The target was a toxin co-regulated pilus biosynthesis Q family protein from Xanthomonadales.

Target sequence: MNRYDDTPTEIPLAVPYAYYAAPMDGTLKVMLTRWSSDTGMKLSYRLRSDFTLPKAASQIHTSEARDAASQLSAIYAPQGIAVVIEGPQIIVEEVSHITAPSVPGATPPNAQASAPTPAKPATPDTK

Starting minibinder sequence: PSPKLIEEFWDDREKVMAIIRKAVKRYFEENGIEGEGREERMRDYQNEREQIAFAELWRRYLARQ

Modelled complex:
Amino acid sequence: MNRYDDTPTEIPLAVPYAYYAAPMDGTLKVMLTRWSSDTGMKLSYRLRSDFTLPKAASQIHTSEARDAASQLSAIYAPQGIAVVIEGPQIIVEEVSHITAPSVPGATPPNAQASAPTPAKPATPDTK
Amino acid sequence: PSPKLIEEFWDDREKVMAIIRKAVKRYFEENGIEGEGREERMRDYQNEREQIAFAELWRRYLARQ
Repeated sequence: MNRYDDTPTEIPLAVPYAYYAAPMDGTLKVMLTRWSSDTGMKLSYRLRSDFTLPKAASQIHTSEARDAASQLSAIYAPQGIAVVIEGPQIIVEEVSHITAPSVPGATPPNAQASAPTPAKPATPDTK
Repeated sequence: PSPKLIEEFWDDREKVMAIIRKAVKRYFEENGIEGEGREERMRDYQNEREQIAFAELWRRYLARQ
């Protein structure tokens, strides 16, 4: 092999892969498919539907897959979706998140106006 | 494509998404569309409209080059 010279100023640099949302990534699944294909990771997309990428996703630009997944989890938390890196795998899954804080007995004040919600009728069982 | 163009695309994309979501929500309400999985069906309908619109929007941005 004859690679002896300090190559001129154009030495190829190892460029880490950048996880980011490209303009042609219309949805979460499309973007994650591109990320997994580019990096050789596997994608385990465990949702029944796809999700449009919001503008917040355009802020993702990182060389760390776990960081990208963490940002996506924060973005999609209101939809109950988590993105997790497990070894060579990107996992997208629904989380059955608690919709309330874990403070039992606390009722948020404010919206307990007496709505005309009919009381659940007891079965009118006269026997 | 320039970083400024890409940023403008994401901004316009958000505007289009808001318009589509409002229109689809009204459509579901006005037509009394109900039943199991209504939320999922509405999301699928919105996503389909959004992706068509985003592709057209991006094509227009590229044509300005």

All structures and binding outcomes here were predicted computationally, and none was measured in an experiment.

## Mutant 1: N47T and Y61L

Together, N47T and Y61L, both in the binder's second helix, were predicted to improve binding. N47 had hydrogen-bonded to target T52 and the backbone of target D50. The branched threonine kept only the backbone bond and also packed against D50. Position 61 had no lasting contact before or after. The binder shifted, and its D44 gained a hydrogen bond to target S49. Neither mutation could be credited alone, and the pair became the baseline.

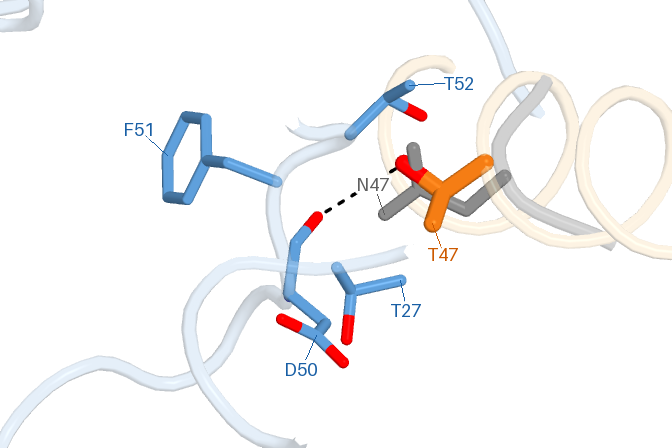
N47T near target T27, D50, F51 and T52, with the old binder overlaid on the new pose, the old side chain gray, the new one orange and target residues blue. Only one of the repeated predictions is pictured each time, with dashes for its possible hydrogen bonds; the discussion ignores those that don't recur across predictions.

## Mutant 2: W10Y

With W10Y, in the first helix, predicted affinity fell sharply. The tryptophan had rested against target A21, P23, L53, P54, K55 and S58, and with tyrosine the binder could not be placed reliably. A smaller ring with a polar hydroxyl probably could not cover this broad, partly nonpolar patch. W10 stayed.

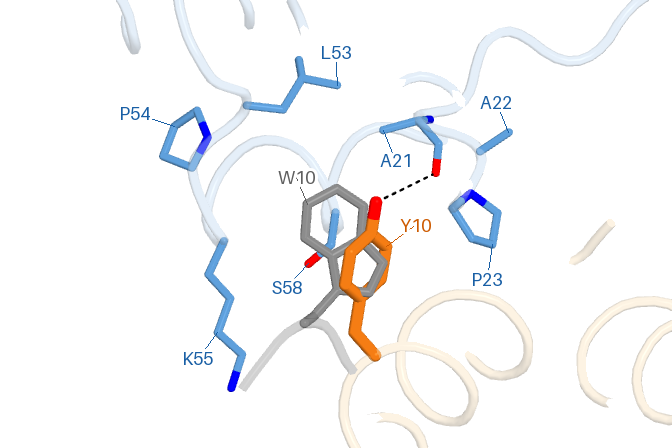
W10Y beside target A21, P23, L53, P54, K55 and S58.

## Mutant 3: E40D

E40D, in the second helix, ranked better than the baseline. Glutamate had lain against target R48, whereas aspartate touched both R48 and S49 and hydrogen-bonded to S49. As the pose shifted, binder D44 traded its bond to S49 for one to the backbone of target D50. The shorter acid seemed to fit this loop more closely, and it was carried forward.

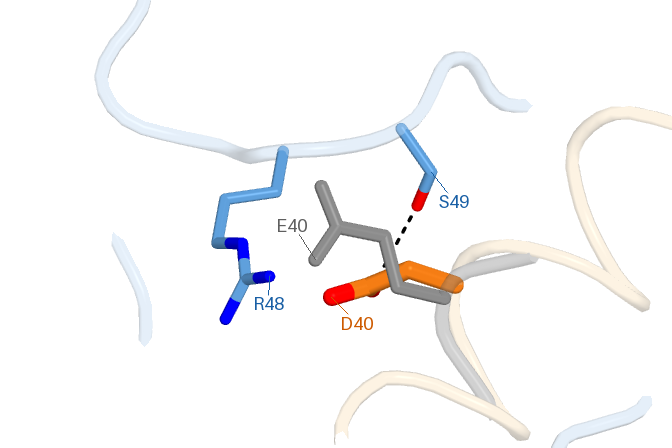
E40D beside target R48 and S49, with the old binder overlaid on the new pose.

## Mutant 4: R21D

R21D, in the first helix, was expected to hurt binding badly. Neither side chain held a contact with the target, yet binder D40 lost touch with target S49, and binder R43 lost its hydrogen bond to the same serine. The charge reversal may have disturbed the binder indirectly. It was dropped.

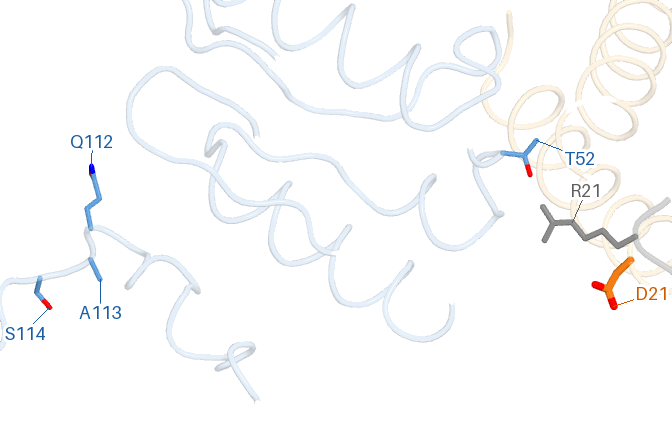
R21D with target T52, Q112, A113 and S114.

## Mutant 5: R43K and F54H

The second-helix pair R43K and F54H ranked far worse, with no dependable pose. R43 had hydrogen-bonded to target S49 and lain along S49, D50 and F51, while F54 had packed against target T52. Lysine lacks arginine's flat guanidinium group, and histidine is smaller and more polar than phenylalanine, so either could have loosened the fit. Both were discarded.

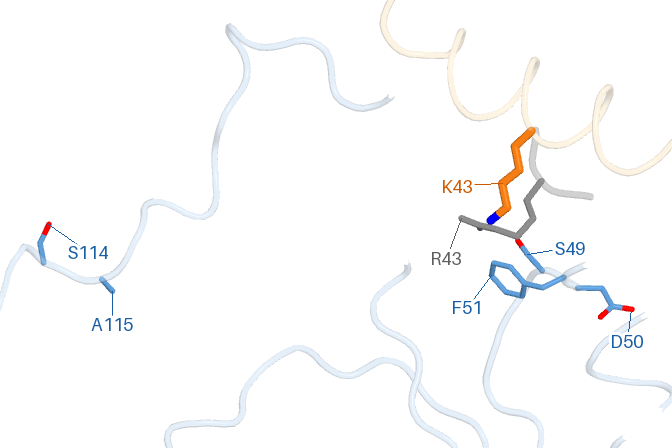
R43K near target S49, D50 and F51.

## Mutant 6: Q46D

Q46D was predicted to impair binding severely, leaving the binder's position uncertain. Q46, in the second helix, had made no persistent target contact, so the contacts offered no explanation. Aspartate's added charge or poor helix propensity might have mattered. The baseline stood.

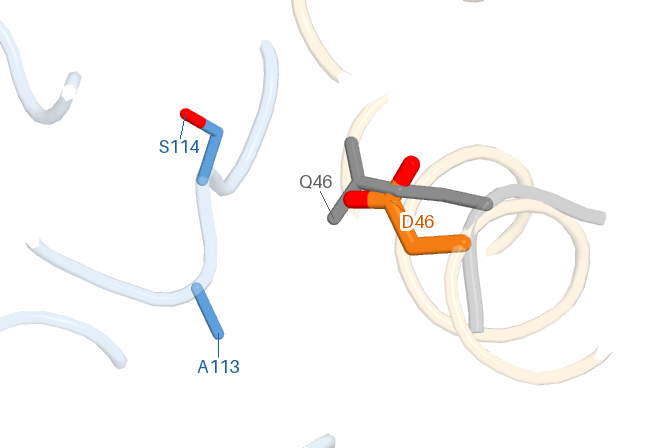
Q46D near target A113 and S114, overlaid on the baseline pose.

## Mutant 7: D40Y and M42R

Under D40Y and M42R, the modelled interface deteriorated greatly, and no reliable pose emerged. Tyrosine put a bulky ring where a small acid had fitted against target R48 and S49. Neighboring binder M42 had not engaged the target, though a charge there could have affected the fold. Neither mutation was kept.

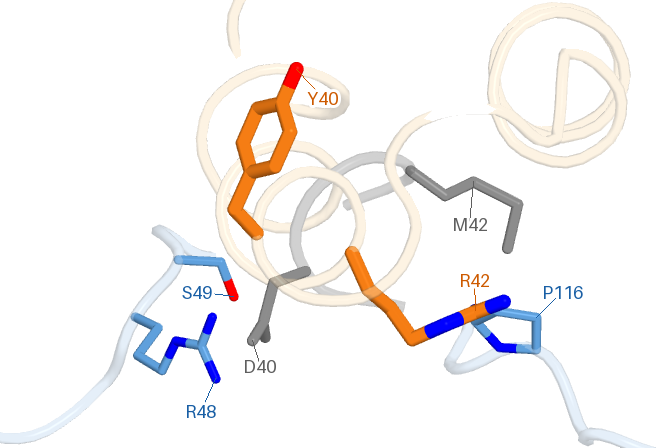
D40Y and M42R near target R48, S49 and P116, overlaid on the baseline pose.

## Mutant 8: R26K

R26K left predicted affinity essentially unchanged. This first-helix position stayed positively charged and clear of the target. The pose moved and binder E7 formed a salt bridge with target K55, without a net benefit. The baseline kept R26.

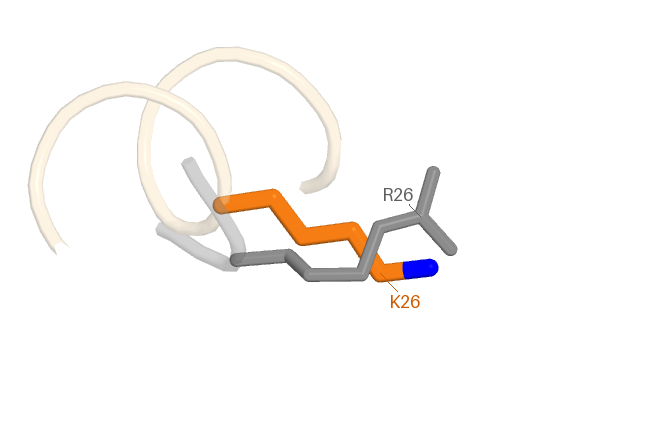
R26K, with no target residue close enough to be drawn.

## Mutant 9: D44T

D44T ranked level with the baseline. Aspartate had packed against target S49 and bonded to the backbone of target D50, while threonine only grazed target R48 and S49. The bridge from binder E7 to target K55 appeared again. Either the contacts of D44 mattered little or the bridge offset their loss. The mutation was not adopted.

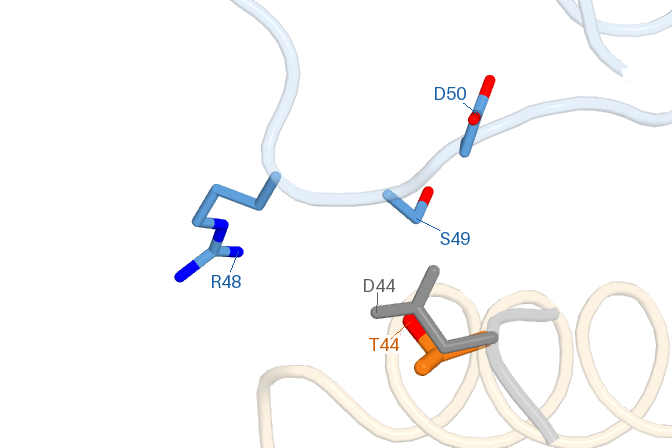
D44T beside target R48, S49 and D50.

## Mutant 10: W10D and E14F

Predicted affinity dropped steeply with W10D and E14F, and the model found no convincing pose. A small acid replaced the broad ring spanning target P23 and P54. One helical turn along, phenylalanine could not supply the hydrogen bond from E14 to the backbone of target K55. Given the W10Y result, losing tryptophan may have been enough. Both were rejected.

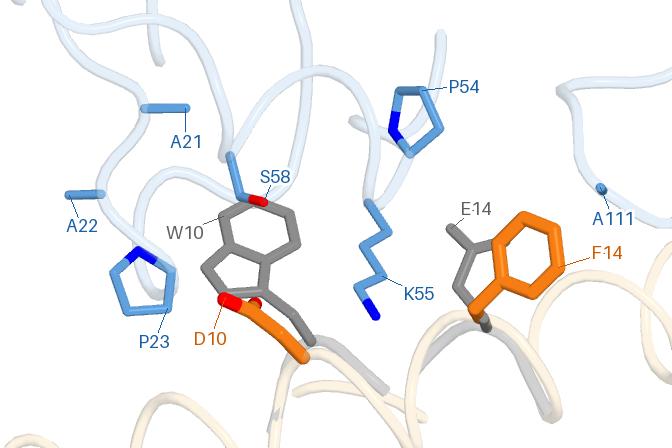
W10D and E14F near target P23, P54, K55 and S58, overlaid on the baseline pose.

## Mutant 11: A18P and E50Q

The modelled interface improved with A18P and E50Q. Position 18, in the first helix, had no regular target contact either way, though proline may have altered the helix's shape. In the second helix, Q50 preserved the hydrogen bond to target T52 without the charge or packing contact of E50. Binder E7 gained its bridge to target K55, and binder R43 lost its bond to target S49. These changes did not clearly explain the gain, since the bridge had also appeared in neutral mutants. The pair entered the baseline.

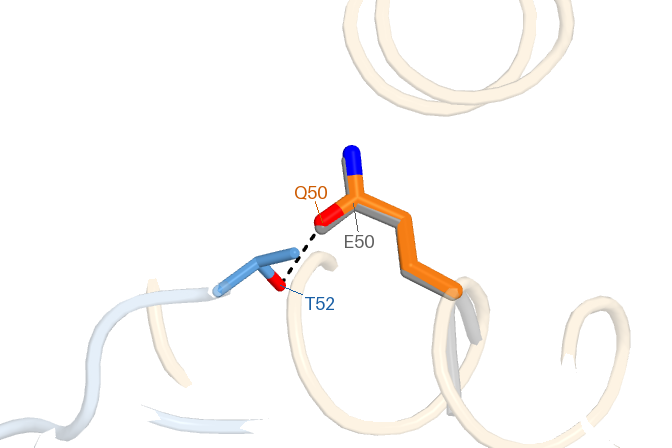
E50Q beside target T52.

## Mutant 12: D40W and D44N

Combining D40W with D44N was expected to hurt considerably, and the pose became unreliable. In the new baseline, D40 formed a salt bridge with target R48, and D44 still bonded to the backbone of target D50. The mutant removed both negative charges and put a large ring against the loop, possibly crowding it. It was set aside.

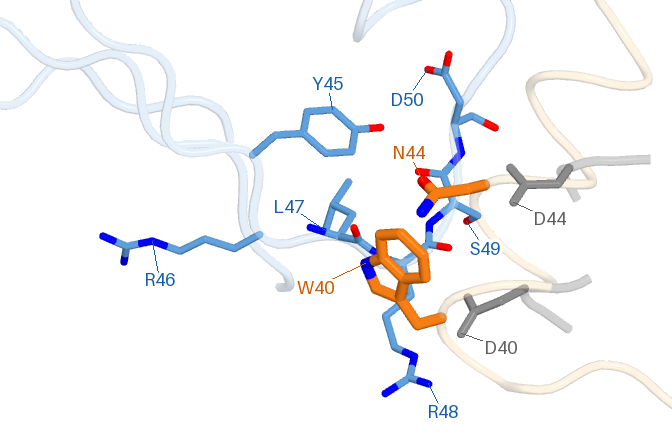
D40W and D44N near target R48, S49 and D50, overlaid on the baseline pose.

## Mutant 13: Q51L

Q51L ranked far below the baseline and gave no trustworthy pose. In the second helix, Q51 had packed against target G26 and T27 while hydrogen-bonding to target T52 and the G26 backbone. Leucine is similar in size but can make neither bond, which suggested that this site needed the polar amide. Q51 was retained.

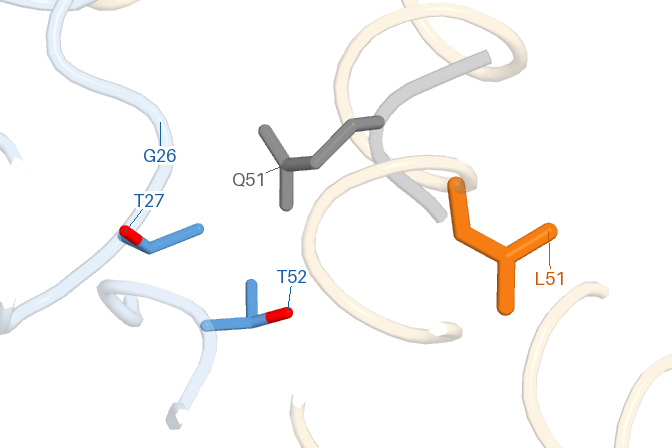
Q51L near target G26, T27 and T52, overlaid on the baseline pose.

## Mutant 14: E7Q and D44N

E7Q with D44N made no appreciable difference to predicted binding. In the first helix, Q7 lost the salt bridge and merely brushed target K55. N44 kept the aspartate's contacts and added a hydrogen bond to the backbone of target R48. The effects may have cancelled, or both may have been small. Tolerance of D44N here pointed to D40W as the likelier problem in mutant 12. The baseline remained.

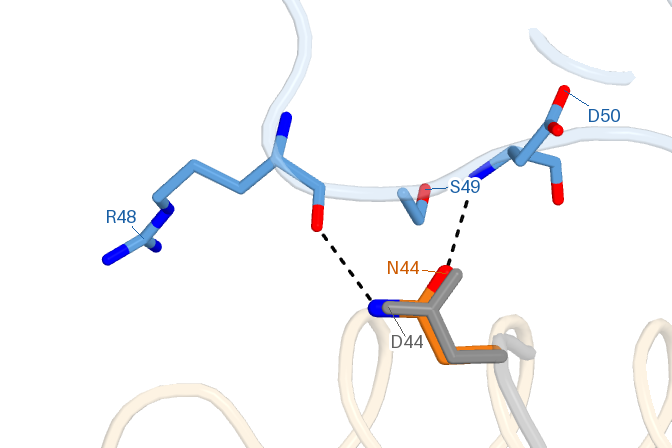
D44N beside target R48, S49 and D50.

## Mutant 15: D40T and T47I

D40T and T47I were predicted to impair binding heavily, with no settled pose. Threonine at 40 could not form the salt bridge to target R48. Isoleucine at 47 lacked the hydroxyl that had bonded to the backbone of target D50, and added bulk beside target T27. Either loss could have been responsible, and both were dropped.

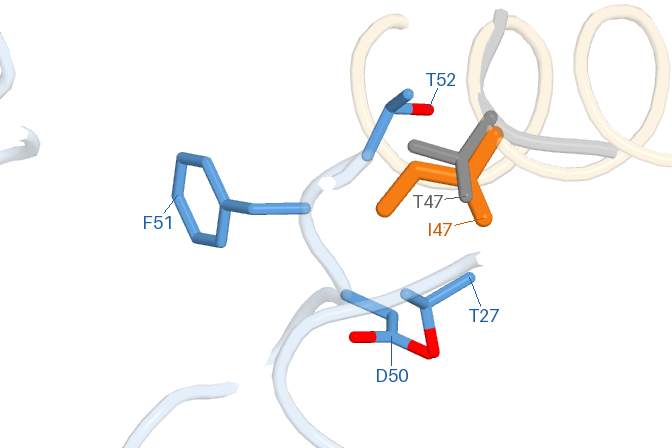
T47I near target T27, D50, F51 and T52, overlaid on the baseline pose.

## Mutant 16: R43I and D44S

For R43I with D44S, predicted affinity plunged and the binder's placement was doubtful. Isoleucine probably lacked the reach of R43 along target S49 and F51, and serine shortened the side chain that had bonded to the target D50 backbone. Because position 44 had tolerated other small polar residues, R43I was the stronger suspect. Neither was carried forward.

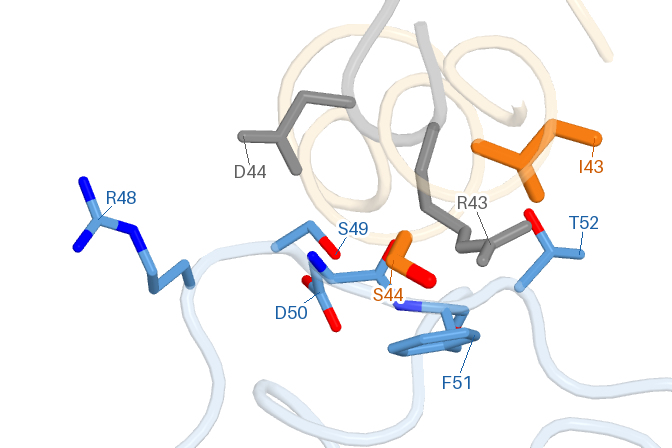
R43I and D44S near target S49, D50 and F51, overlaid on the baseline pose.

## Mutant 17: D44Q and F54K

The mutant carrying D44Q and F54K ranked much worse and lacked a credible pose. Glutamine lengthened the side chain facing target S49 and D50, while lysine put a flexible, charged group where a ring had covered target T52. As in mutant 5, losing F54 was a plausible cause but was not isolated. The pair was discarded.

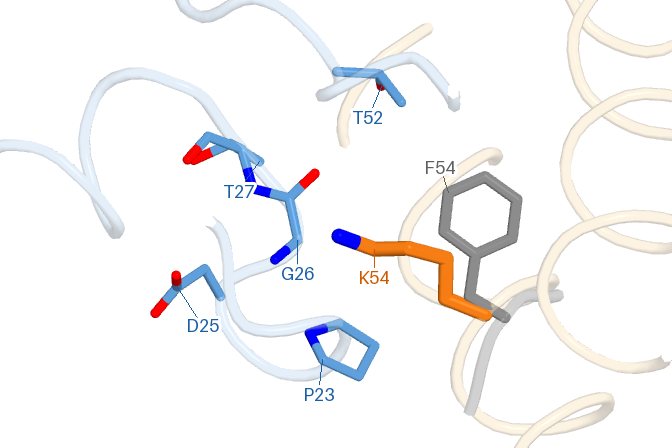
F54K near target P23, G26, T27 and T52, overlaid on the baseline pose.

## Mutant 18: R13I and E14D

The modelled interface deteriorated markedly with R13I and E14D, leaving no well-defined pose. From the first helix, R13 had hydrogen-bonded to the backbone of target P23 and L53, and E14 to that of target K55. Isoleucine could not replace those bonds, and aspartate may have been too short to reach. Both original residues stayed.

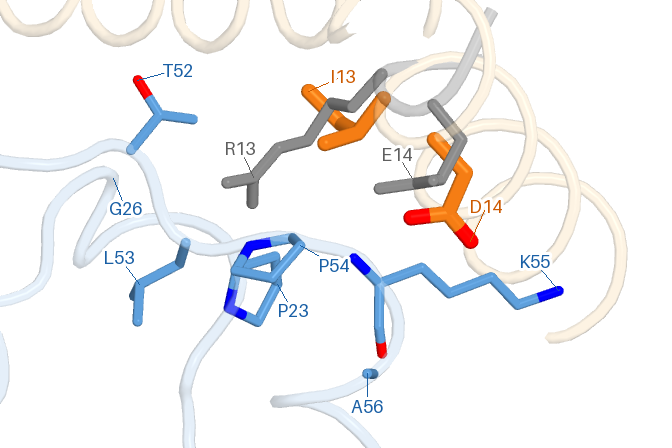
R13I and E14D near target P23, L53, P54 and K55, overlaid on the baseline pose.

## Mutant 19: D11G and T47A

D11G and T47A together were expected to hurt binding greatly, and the pose could not be trusted. Glycine removed a salt bridge to target K55 and may have destabilized the first helix. Alanine removed the hydroxyl that had bonded to the target D50 backbone. Their effects could not be separated, and neither was kept.

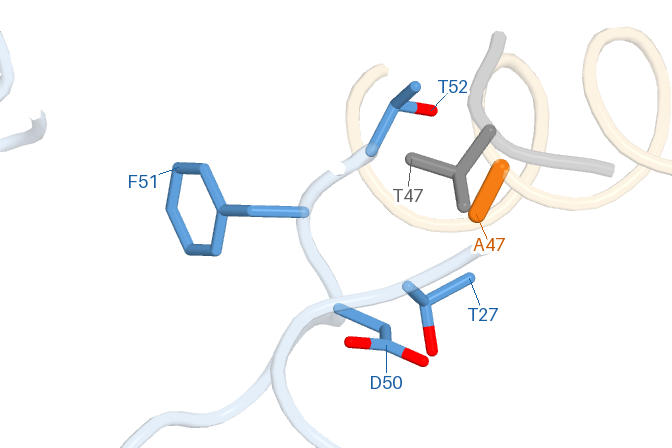
T47A near target T27, D50, F51 and T52, overlaid on the baseline pose.

## What the predictions favor

The best design was mutant 11, carrying A18P, E40D, N47T, E50Q and Y61L. It ranked far better than the start, and its interface was predicted with confidence.

Final sequence: PSPKLIEEFWDDREKVMPIIRKAVKRYFEENGIEGEGREDRMRDYQTERQQIAFAELWRRLLARQ

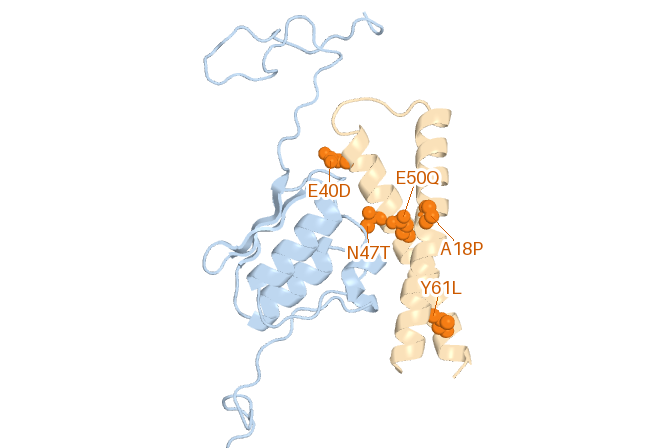
The final complex, with the target pale blue, the binder pale orange and side chains that differ from the start as orange spheres.

On the binder's first helix, the predictions favor tryptophan at 10, covering the target patch around P23 and P54, where even tyrosine fell far short. Beside it, they favor long polar side chains, R13 and E14, that reach the target backbone, and an acid at 11 facing target K55, although these were only changed in pairs.

On the second helix, they favor a short acid at 40 against target R48 and S49, and glutamine at 51 bonding to target G26 and T52. Single mutations supported both. Paired mutations gave weaker support for binder R43 along target S49 and F51, a small hydrogen-bonding threonine at 47 against target D50, and Q50 and the aromatic F54 at target T52. Binder position 44 accepted aspartate, threonine or asparagine.

The predictions argue against shrinking W10, placing bulky rings at 40, or replacing hydrogen-bonding side chains with hydrophobic ones along the target's loops. They also disfavor aspartate at binder positions 21 and 46, even though neither position held a contact with the target.